Scientist: How does an antibody grip exposed phenylalanines on a sheet bordered by charged loops? That is the problem at this site on a MoaD/ThiS family protein from Maribrevibacterium harenarium.

The target is: MTCVKPLIRVSLSKKPACSPSKGVKVVIGVVPMKINVLFFASAKDVFRCAATDVVLEEACTVLALKQQLASQFDVPLAEVEKLRASIDQDFARDEDLVDPQQHREVALFPPVTGG

The starting Fv is: VH: QVQLVQSGAEVKKPGASVKVSCKASGYTFGYSSMSWVRQAPGQGLEWMGVIDPDGDTKYAQKLQGRVTMTTDTSTSTAYMELRSLRSDDTAVYYCARVYLGAFNVWGQGTTVTVSS VL: DIQMTQSPSSLSASVGDRVTITCRASEDIDDSLSWYQQKPGKAPKLLIYAASYLQTGVPSRFSGSGSGTDFTLTISSLQPEDFATYYCQQYDSGTTFGQGTKLEIK

Predicted structure:
């Protein structure tokens, strides 16, 4: 059925004024960036969708992203934690950082059979 | 930013061997498998085999016994050696980085010509 | 072995046309299918993987669909630079390429 595509958001401060005065710093540069999260193979079954956008204000680890996705989609964390990840098509570990200013995509997929 | 740069063209006689190198940059070499694909003149793509990060290989059945794929992690370089060359081994040989089974980065190709 | 059959073997089309190329697998490969574009004298370039996922840097006029045995690559509005040969690849069990589809632009 239809895939639910929730956005994981961290609320920004109030939007800056359009015409800031010289003495007031407008923090326009802190714009939440979207990371496209893709689910492959059995991960599609776990999340019941093929993709979602996640909005991050700052870098987070792959593990933190998995934890947020598990919470947002109401999926058992254990099922999500065993998935492997890639960042912009480079395979990644749980401790690697997803940086919304450098990266565009995270993929989650089942582990390969270990030896 | 990710690049695969292959060794130069080779001209060989039947019965000889050829070893093509593929130097990787822009990613962690030991995290991804490398595949080799060849293309005879005017023909389609033919998968030759794959080597995974642990050095384990799987070869196309047609080439089993004649091909060896290796890597040198210290130089981020993959190698493909094809032995007992025949004229029908004339082709362009490509290395390609494997991503979830697809080939998301390709080398520029190495032309190997086998002629008497 | 899984056989991959592409259709058509070749076609001609005009700039702006919608072009569809199909690929049929001899057995169910779920979504383990990719599409490549190859121009003369160049290495293949990944367009689509996992049947429908657009590779980074590929124009949005390219799209892929299908699962199981029947797959389609679509170019929504053909451009002059799309003259090339297109290949599908299955990677569910081993790796097999289709025989290719040559696209000529009138």
């Amino acid at each position: 059925m239809t895939c639910v595509k929730p956005l994981i958001r961290v609320s920004l401060s109030k939007k800056p004024a359009c015409s800031p005065s010289k003495g007031v710093k407008v923090v326009i540069g802190v714009v939440p960036m979207k990371i496209n999260v893709l689910f492959f193979a059995s991960a599609k079954d776990v999340f019941r969708c093929a993709a979602t956008d996640v909005v991050l204000e700052e870098a987070c680890t792959v593990l933190a992203l998995k934890q947020q996705l598990a919470s947002q989609f109401d999926v058992p964390l254990a099922e999500v934690e065993k998935l492997r990840a890639s960042i912009d098509q480079d395979f990644a570990r749980d401790e690697d950082l997803v940086d919304p200013q450098q990266h565009r995509e995270v993929a989650l997929f089942p582990p390969v059979t270990g030896g | 930013q990710v690049q695969l740069v292959q060794s130069g063209a080779e001209v060989k006689k039947p019965g000889a061997s050829v070893k093509v190198s593929c130097k990787a940059s822009g990613y962690t070499f030991g995290y991804s498998s490398m595949s080799w694909v060849r293309q005879a003149p005017g023909q389609g793509l033919e998968w030759m085999g794959v080597i995974d990060p642990d050095g384990d290989t799987k070869y196309a059945q047609k080439l089993q016994g004649r091909v060896t794929m290796t890597t040198d992690t210290s130089t981020s370089t993959a190698y493909m050696e094809l032995r007992s060359l025949r004229s029908d081994d004339t082709a362009v040989y490509y290395c390609a980085r494997v991503y979830l089974g697809a080939f998301n980065v390709w080398g520029q190709g190495t032309t190997v010509t086998v002629s008497s | 072995d899984i056989q991959m059959t592409q259709s058509p073997s070749s076609l001609s089309a005009s700039v702006g046309d919608r072009v569809t190329i199909t690929c049929r697998a001899s057995e169910d490969i779920d979504d383990s299918l990719s599409w490549y574009q190859q121009k003369p004298g160049k290495a293949p370039k990944l367009l689509i993987y996992a049947a429908s996922y657009l590779q980074t840097g590929v124009p949005s006029r390219f799209s892929g669909s299908g699962s199981g045995t029947d797959f389609t690559l679509t170019i929504s509005s053909l451009q002059p630079e799309d003259f090339a040969t297109y290949y599908c690849q299955q990677y569910d069990s081993g790796t097999t390429f289709g025989q290719g589809t040559k696209l000529e632009i009138k």

Colleague: Every structure and outcome here is computed, and nothing is measured. Numbering is sequential along each chain. Binder residues are marked heavy or light; the rest are the target's.

Scientist: Heavy R97 in CDR-H3 forms a salt bridge with D90. Judge heavy R97->I: does predicted binding drop?

Colleague: Yes, it drops, and no reliable pose emerges. Isoleucine probably lacks the reach and polarity for this loop.

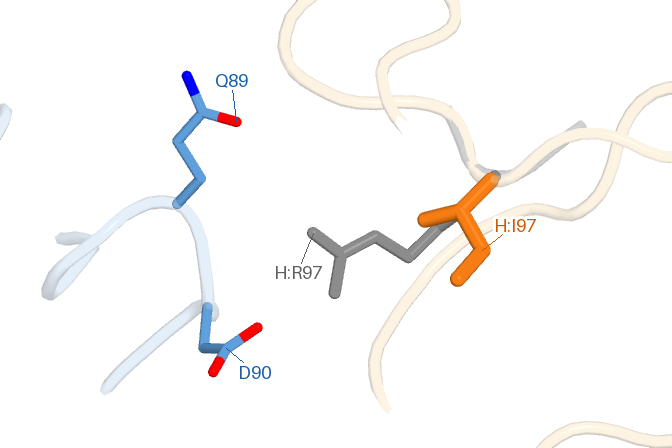
Heavy R97->I is shown near Q89 and D90, with the old side chain gray, the new orange and target residues blue. Only one of the repeated predictions is pictured each time, with dashes for its possible hydrogen bonds; only those that persist from model to model count as bonds in the text.

Scientist: Heavy V98 grazes F91. Is heavy V98->D predicted to bind more strongly?

Colleague: No, it appears comparable. Aspartate also just grazes F91, while light A50 loses contact with F40. The start remains the current lead.

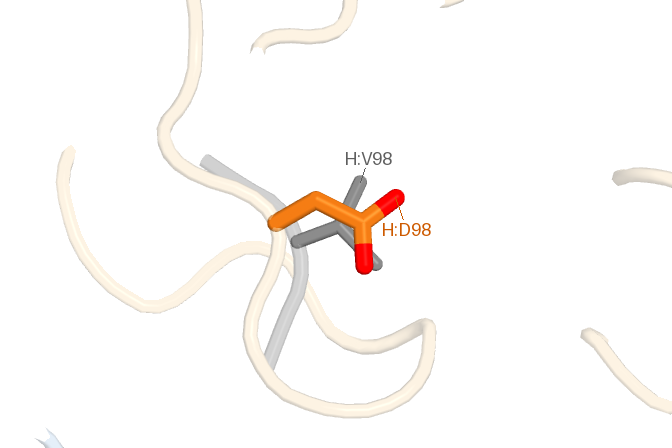
Heavy V98->D is shown with no target residue close enough to draw.

Scientist: Heavy S32 in CDR-H1 brushes F91, and heavy F103 in CDR-H3 has no stable contact. Would heavy S32->N/F103->L bind more strongly or weakly?

Colleague: More weakly, by prediction. Asparagine rests against F91 and leucine stays out of contact, so the contacts don't explain the loss.

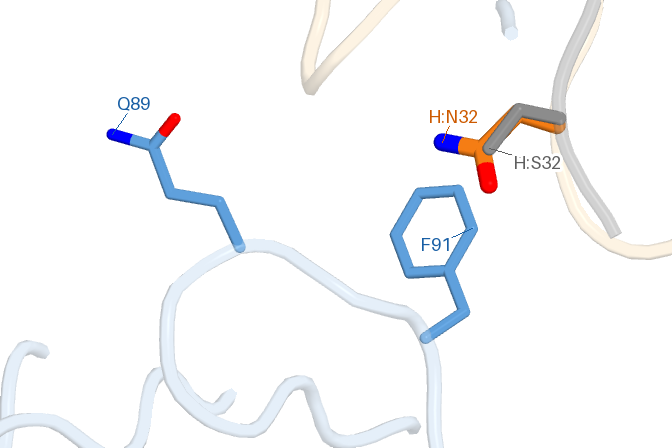
Heavy S32->N is shown beside Q89 and F91.

Scientist: Heavy Y31 lies against F91, and heavy L100 nestles among F40, F91 and F109. Does heavy Y31->T/L100->Y disrupt association?

Colleague: Yes, modelled association is severely disrupted, leaving no dependable pose. Tyrosine may crowd the phenylalanines and threonine may cover F91 poorly, but neither effect is isolated.

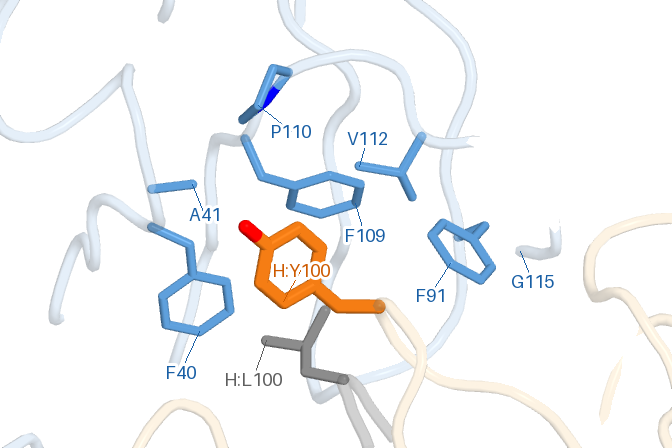
Heavy L100->Y is shown among F40, F91 and F109.

Scientist: Heavy Y99 hydrogen-bonds to S86 and contacts Q89 and F91; heavy M34 has no lasting contact. What does heavy M34->L/Y99->F do to affinity?

Colleague: It lowers predicted affinity sharply, and the pose is uncertain. Phenylalanine lacks the hydroxyl that bonds to S86, though either edit could be responsible.

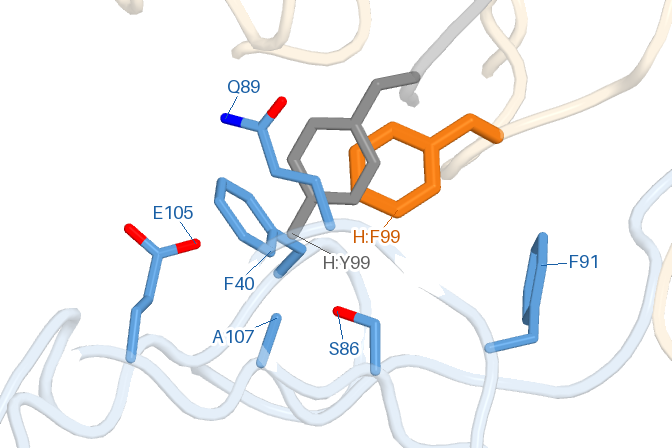
Heavy Y99->F is shown near S86, Q89 and F91.

Scientist: Heavy G30 in CDR-H1 makes no regular contact. Judge heavy G30->S/Y99->F: does binding drop?

Colleague: Yes, predicted binding drops steeply, again without a trustworthy pose. The shared edit points to the missing hydroxyl.

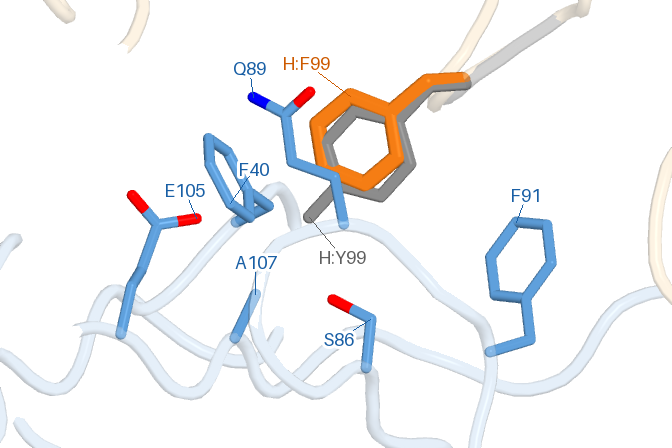
Heavy Y99->F is shown with F40, S86 and Q89.

Scientist: Light A50 in CDR-L2 touches F40. Is light A50->F predicted to bind more strongly?

Colleague: Yes, it appears to, and it becomes the current lead. The new ring meets F40, as heavy Y99 now does too. A larger nonpolar surface probably buries F40 better.

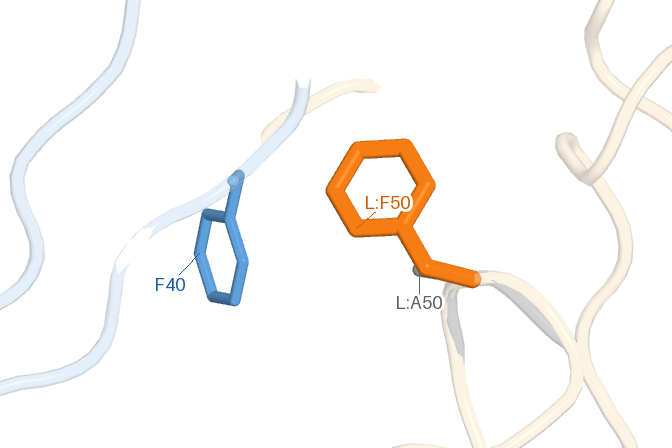
Light A50->F is shown beside F40.

Scientist: Heavy S32 skims F91, while heavy Y99 bonds to S86 amid F40, Q89 and F91. Would heavy S32->T/Y99->E make a stronger or weaker binder?

Colleague: Much weaker in the model, with no settled pose. Glutamate plausibly puts charge where a ring fits, though threonine may contribute.

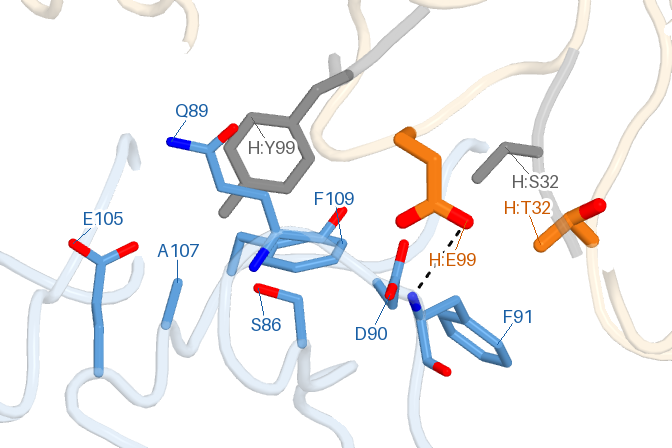
Heavy S32->T/Y99->E is shown near S86, Q89, D90 and F91.

Scientist: Light Y49 in the framework and light Y53 in CDR-L2 both touch F40, and the latter hydrogen-bonds to the F39 backbone. Does light Y49->M/Y53->Q disrupt association?

Colleague: Yes, predicted association suffers greatly. The pose shifts, methionine only brushes Q89, glutamine grazes L38, and heavy Y99 leaves F40. Losing the aromatic cover and backbone bond probably outweighs a regained salt bridge between heavy R97 and D90.

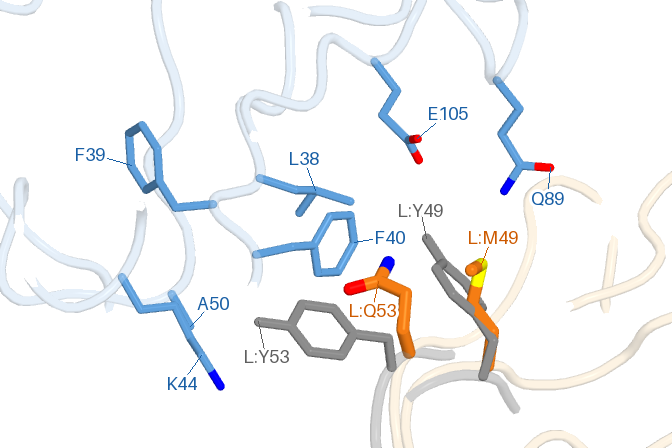
Light Y49->M/Y53->Q is shown with L38, F39, F40 and Q89.

Scientist: Heavy Y31 in CDR-H1 leans on F91. What does heavy Y31->R do to affinity?

Colleague: It raises computed affinity and joins the current lead. Arginine keeps the F91 contact, hydrogen-bonds to its backbone and forms a salt bridge with D96. Those gains apparently outweigh repulsion from nearby R93.

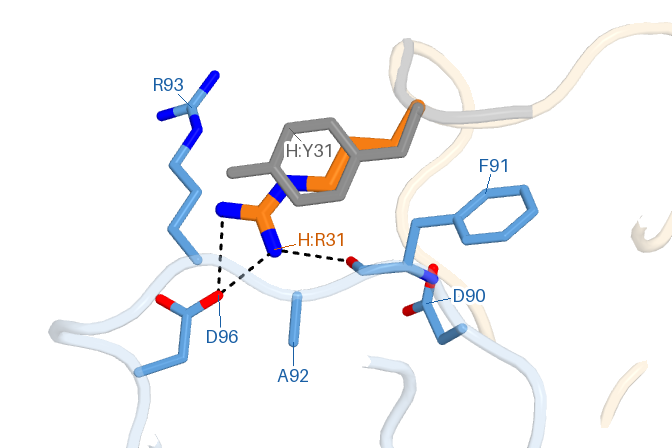
Heavy Y31->R is shown near F91, R93 and D96.

Scientist: Light Y53 still touches F40 and bonds to the F39 backbone. Judge light Y53->W: does binding drop?

Colleague: Yes, it is predicted to drop. Tryptophan contacts L38, F40 and target A50, but the backbone bond disappears and heavy Y99 loses F40. Extra bulk seems a poor substitute for the hydroxyl.

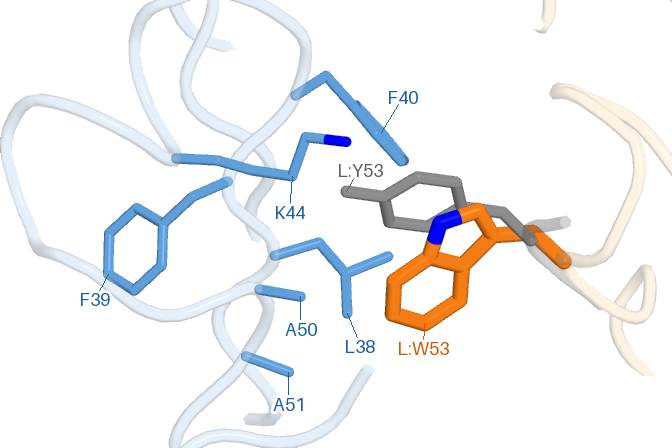
Light Y53->W is shown with target L38, F39, F40 and A50.

Scientist: Heavy Y99 and light Y53 bond to S86 and F39, respectively. Is heavy Y99->F/light Y53->I predicted to bind more strongly?

Colleague: No, it appears weaker. Phenylalanine keeps the ring's contacts, isoleucine touches F40, and light Y49 gains a hydrogen bond to Q89. Both original hydrogen bonds vanish, suggesting that packing cannot replace them.

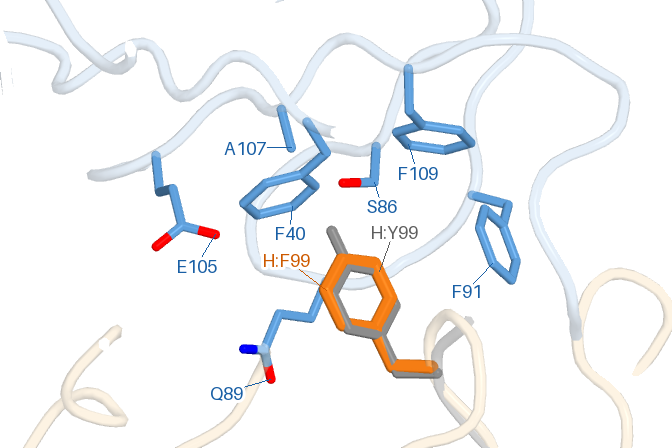
Heavy Y99->F is shown amid F40, S86, Q89 and F91.

Scientist: Take heavy S32, at the edge of F91, and light Y53, against F39 and F40. Would heavy S32->D/light Y53->S be stronger or weaker?

Colleague: Far weaker, the model predicts. Aspartate contacts F91 but approaches the like-charged D90, and serine scarcely reaches F40. Heavy R97 pairs with D90, but heavy T28 loses its hydrogen bonds there and heavy Y99 loses F40. Repulsion and lost packing may both matter.

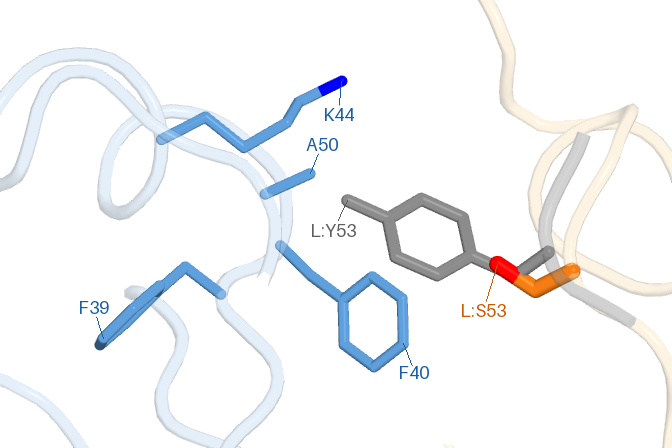
Light Y53->S is shown near F39 and F40.

Scientist: Heavy F103 has no persistent target contact. Does heavy F103->L alone disrupt association?

Colleague: No, predicted association is essentially unaffected, and the current lead stays. Leucine makes no stable contact either. That hints that heavy S32->N explains the earlier paired loss, although the background differs.

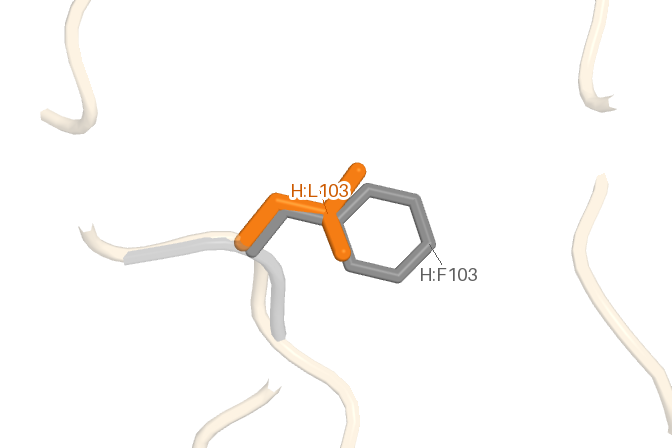
Heavy F103->L is shown with no target residue in drawing range.

Scientist: Heavy R31 engages F91 and D96, while light D92 in CDR-L3 has no consistent partner. What does heavy R31->Y/light D92->K do to affinity?

Colleague: It lowers expected affinity. Tyrosine only rests on F91, and lysine finds no partner. Giving up arginine's salt bridge and backbone bond is the likely cost.

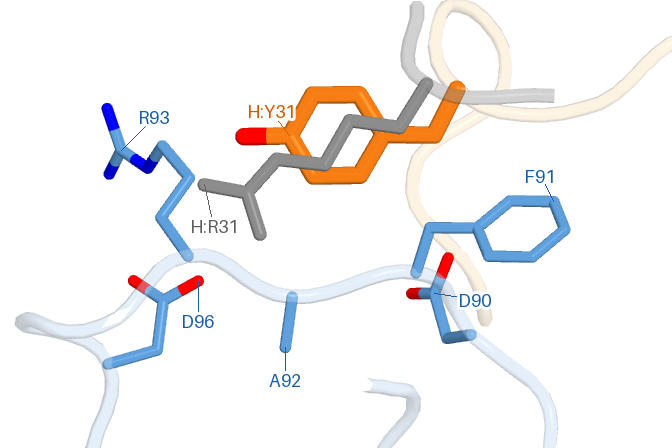
Heavy R31->Y is shown beside F91, R93 and D96.

Scientist: In the current lead, heavy R97 only brushes Q89, and light Y53 holds F39 and F40. Judge heavy R97->Q/light Y53->I: does binding drop?

Colleague: Yes, modelled binding drops sharply. Glutamine still brushes Q89, isoleucine touches F40, and heavy Y27 meets D90. Losing the F39 bond and heavy Y99's contact with F40 may contribute, but the contacts leave glutamine's role unclear.

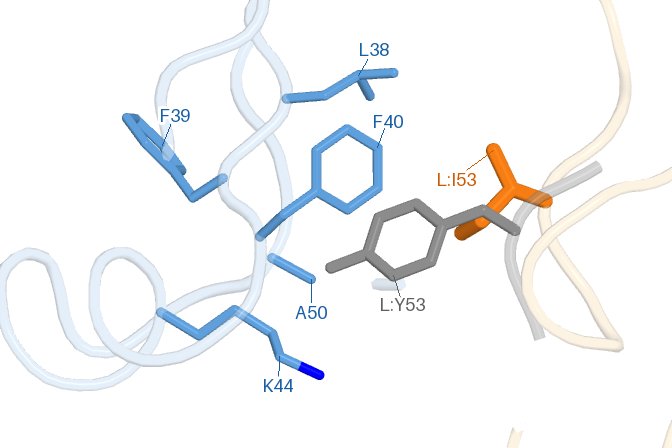
Light Y53->I is shown near L38, F39 and F40.

Scientist: Heavy N104 in CDR-H3 hydrogen-bonds to Q89, and light T56 in CDR-L2 grazes E105. Is heavy N104->S/light T56->R predicted to bind more strongly?

Colleague: Yes, it appears stronger, and both edits are kept. Serine hardly reaches Q89, but arginine forms a salt bridge with D88 and lies against target R104. Heavy R97 settles against Q89, and light Y53 adds L38 and target A50. The salt bridge plausibly helps, though neither edit is isolated.

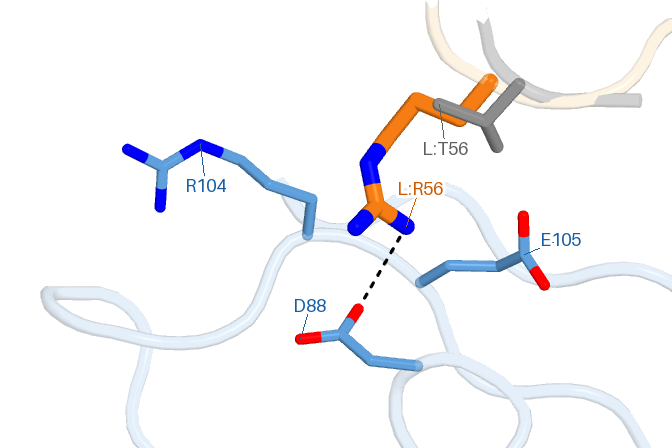
Light T56->R is shown with target D88, R104 and E105.

Scientist: Which design is best overall?

Colleague: The one carrying heavy Y31->R/N104->S and light A50->F/T56->R, which is predicted to bind far better than the start, with a confidently modelled interface.

Its sequence is: VH: QVQLVQSGAEVKKPGASVKVSCKASGYTFGRSSMSWVRQAPGQGLEWMGVIDPDGDTKYAQKLQGRVTMTTDTSTSTAYMELRSLRSDDTAVYYCARVYLGAFSVWGQGTTVTVSS VL: DIQMTQSPSSLSASVGDRVTITCRASEDIDDSLSWYQQKPGKAPKLLIYFASYLQRGVPSRFSGSGSGTDFTLTISSLQPEDFATYYCQQYDSGTTFGQGTKLEIK

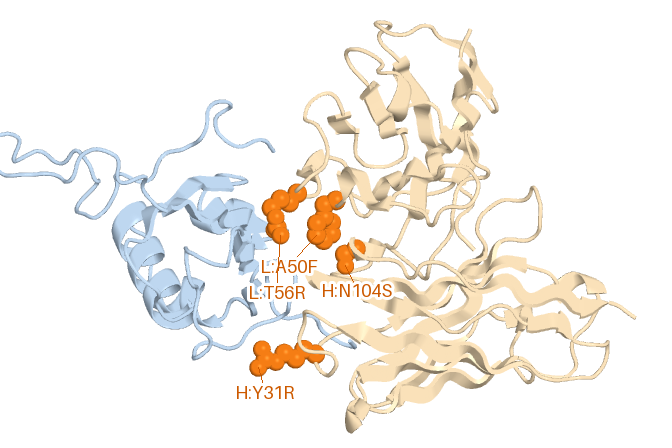
The final complex is shown with the target pale blue, the binder pale orange and side chains that differ from the start as orange spheres.

Scientist: So what does this target want from a binder?

Colleague: The predictions favor aromatic cover for F40 from light Y49, light F50 and light Y53, with heavy L100 among the target's phenylalanines. Tyrosine suits heavy 99 and light 53, probably because each combines packing with a hydrogen bond, to S86 and the F39 backbone respectively.

Around that core, they favor complementary charges: heavy R31 for D96, light D31 for K44, and light R56, accompanied by heavy S104, for D88. They also favor keeping heavy R97 and the small heavy S32. They argue against removing those two tyrosine hydroxyls and, less certainly, against enlarging heavy L100 or placing an acid beside D90.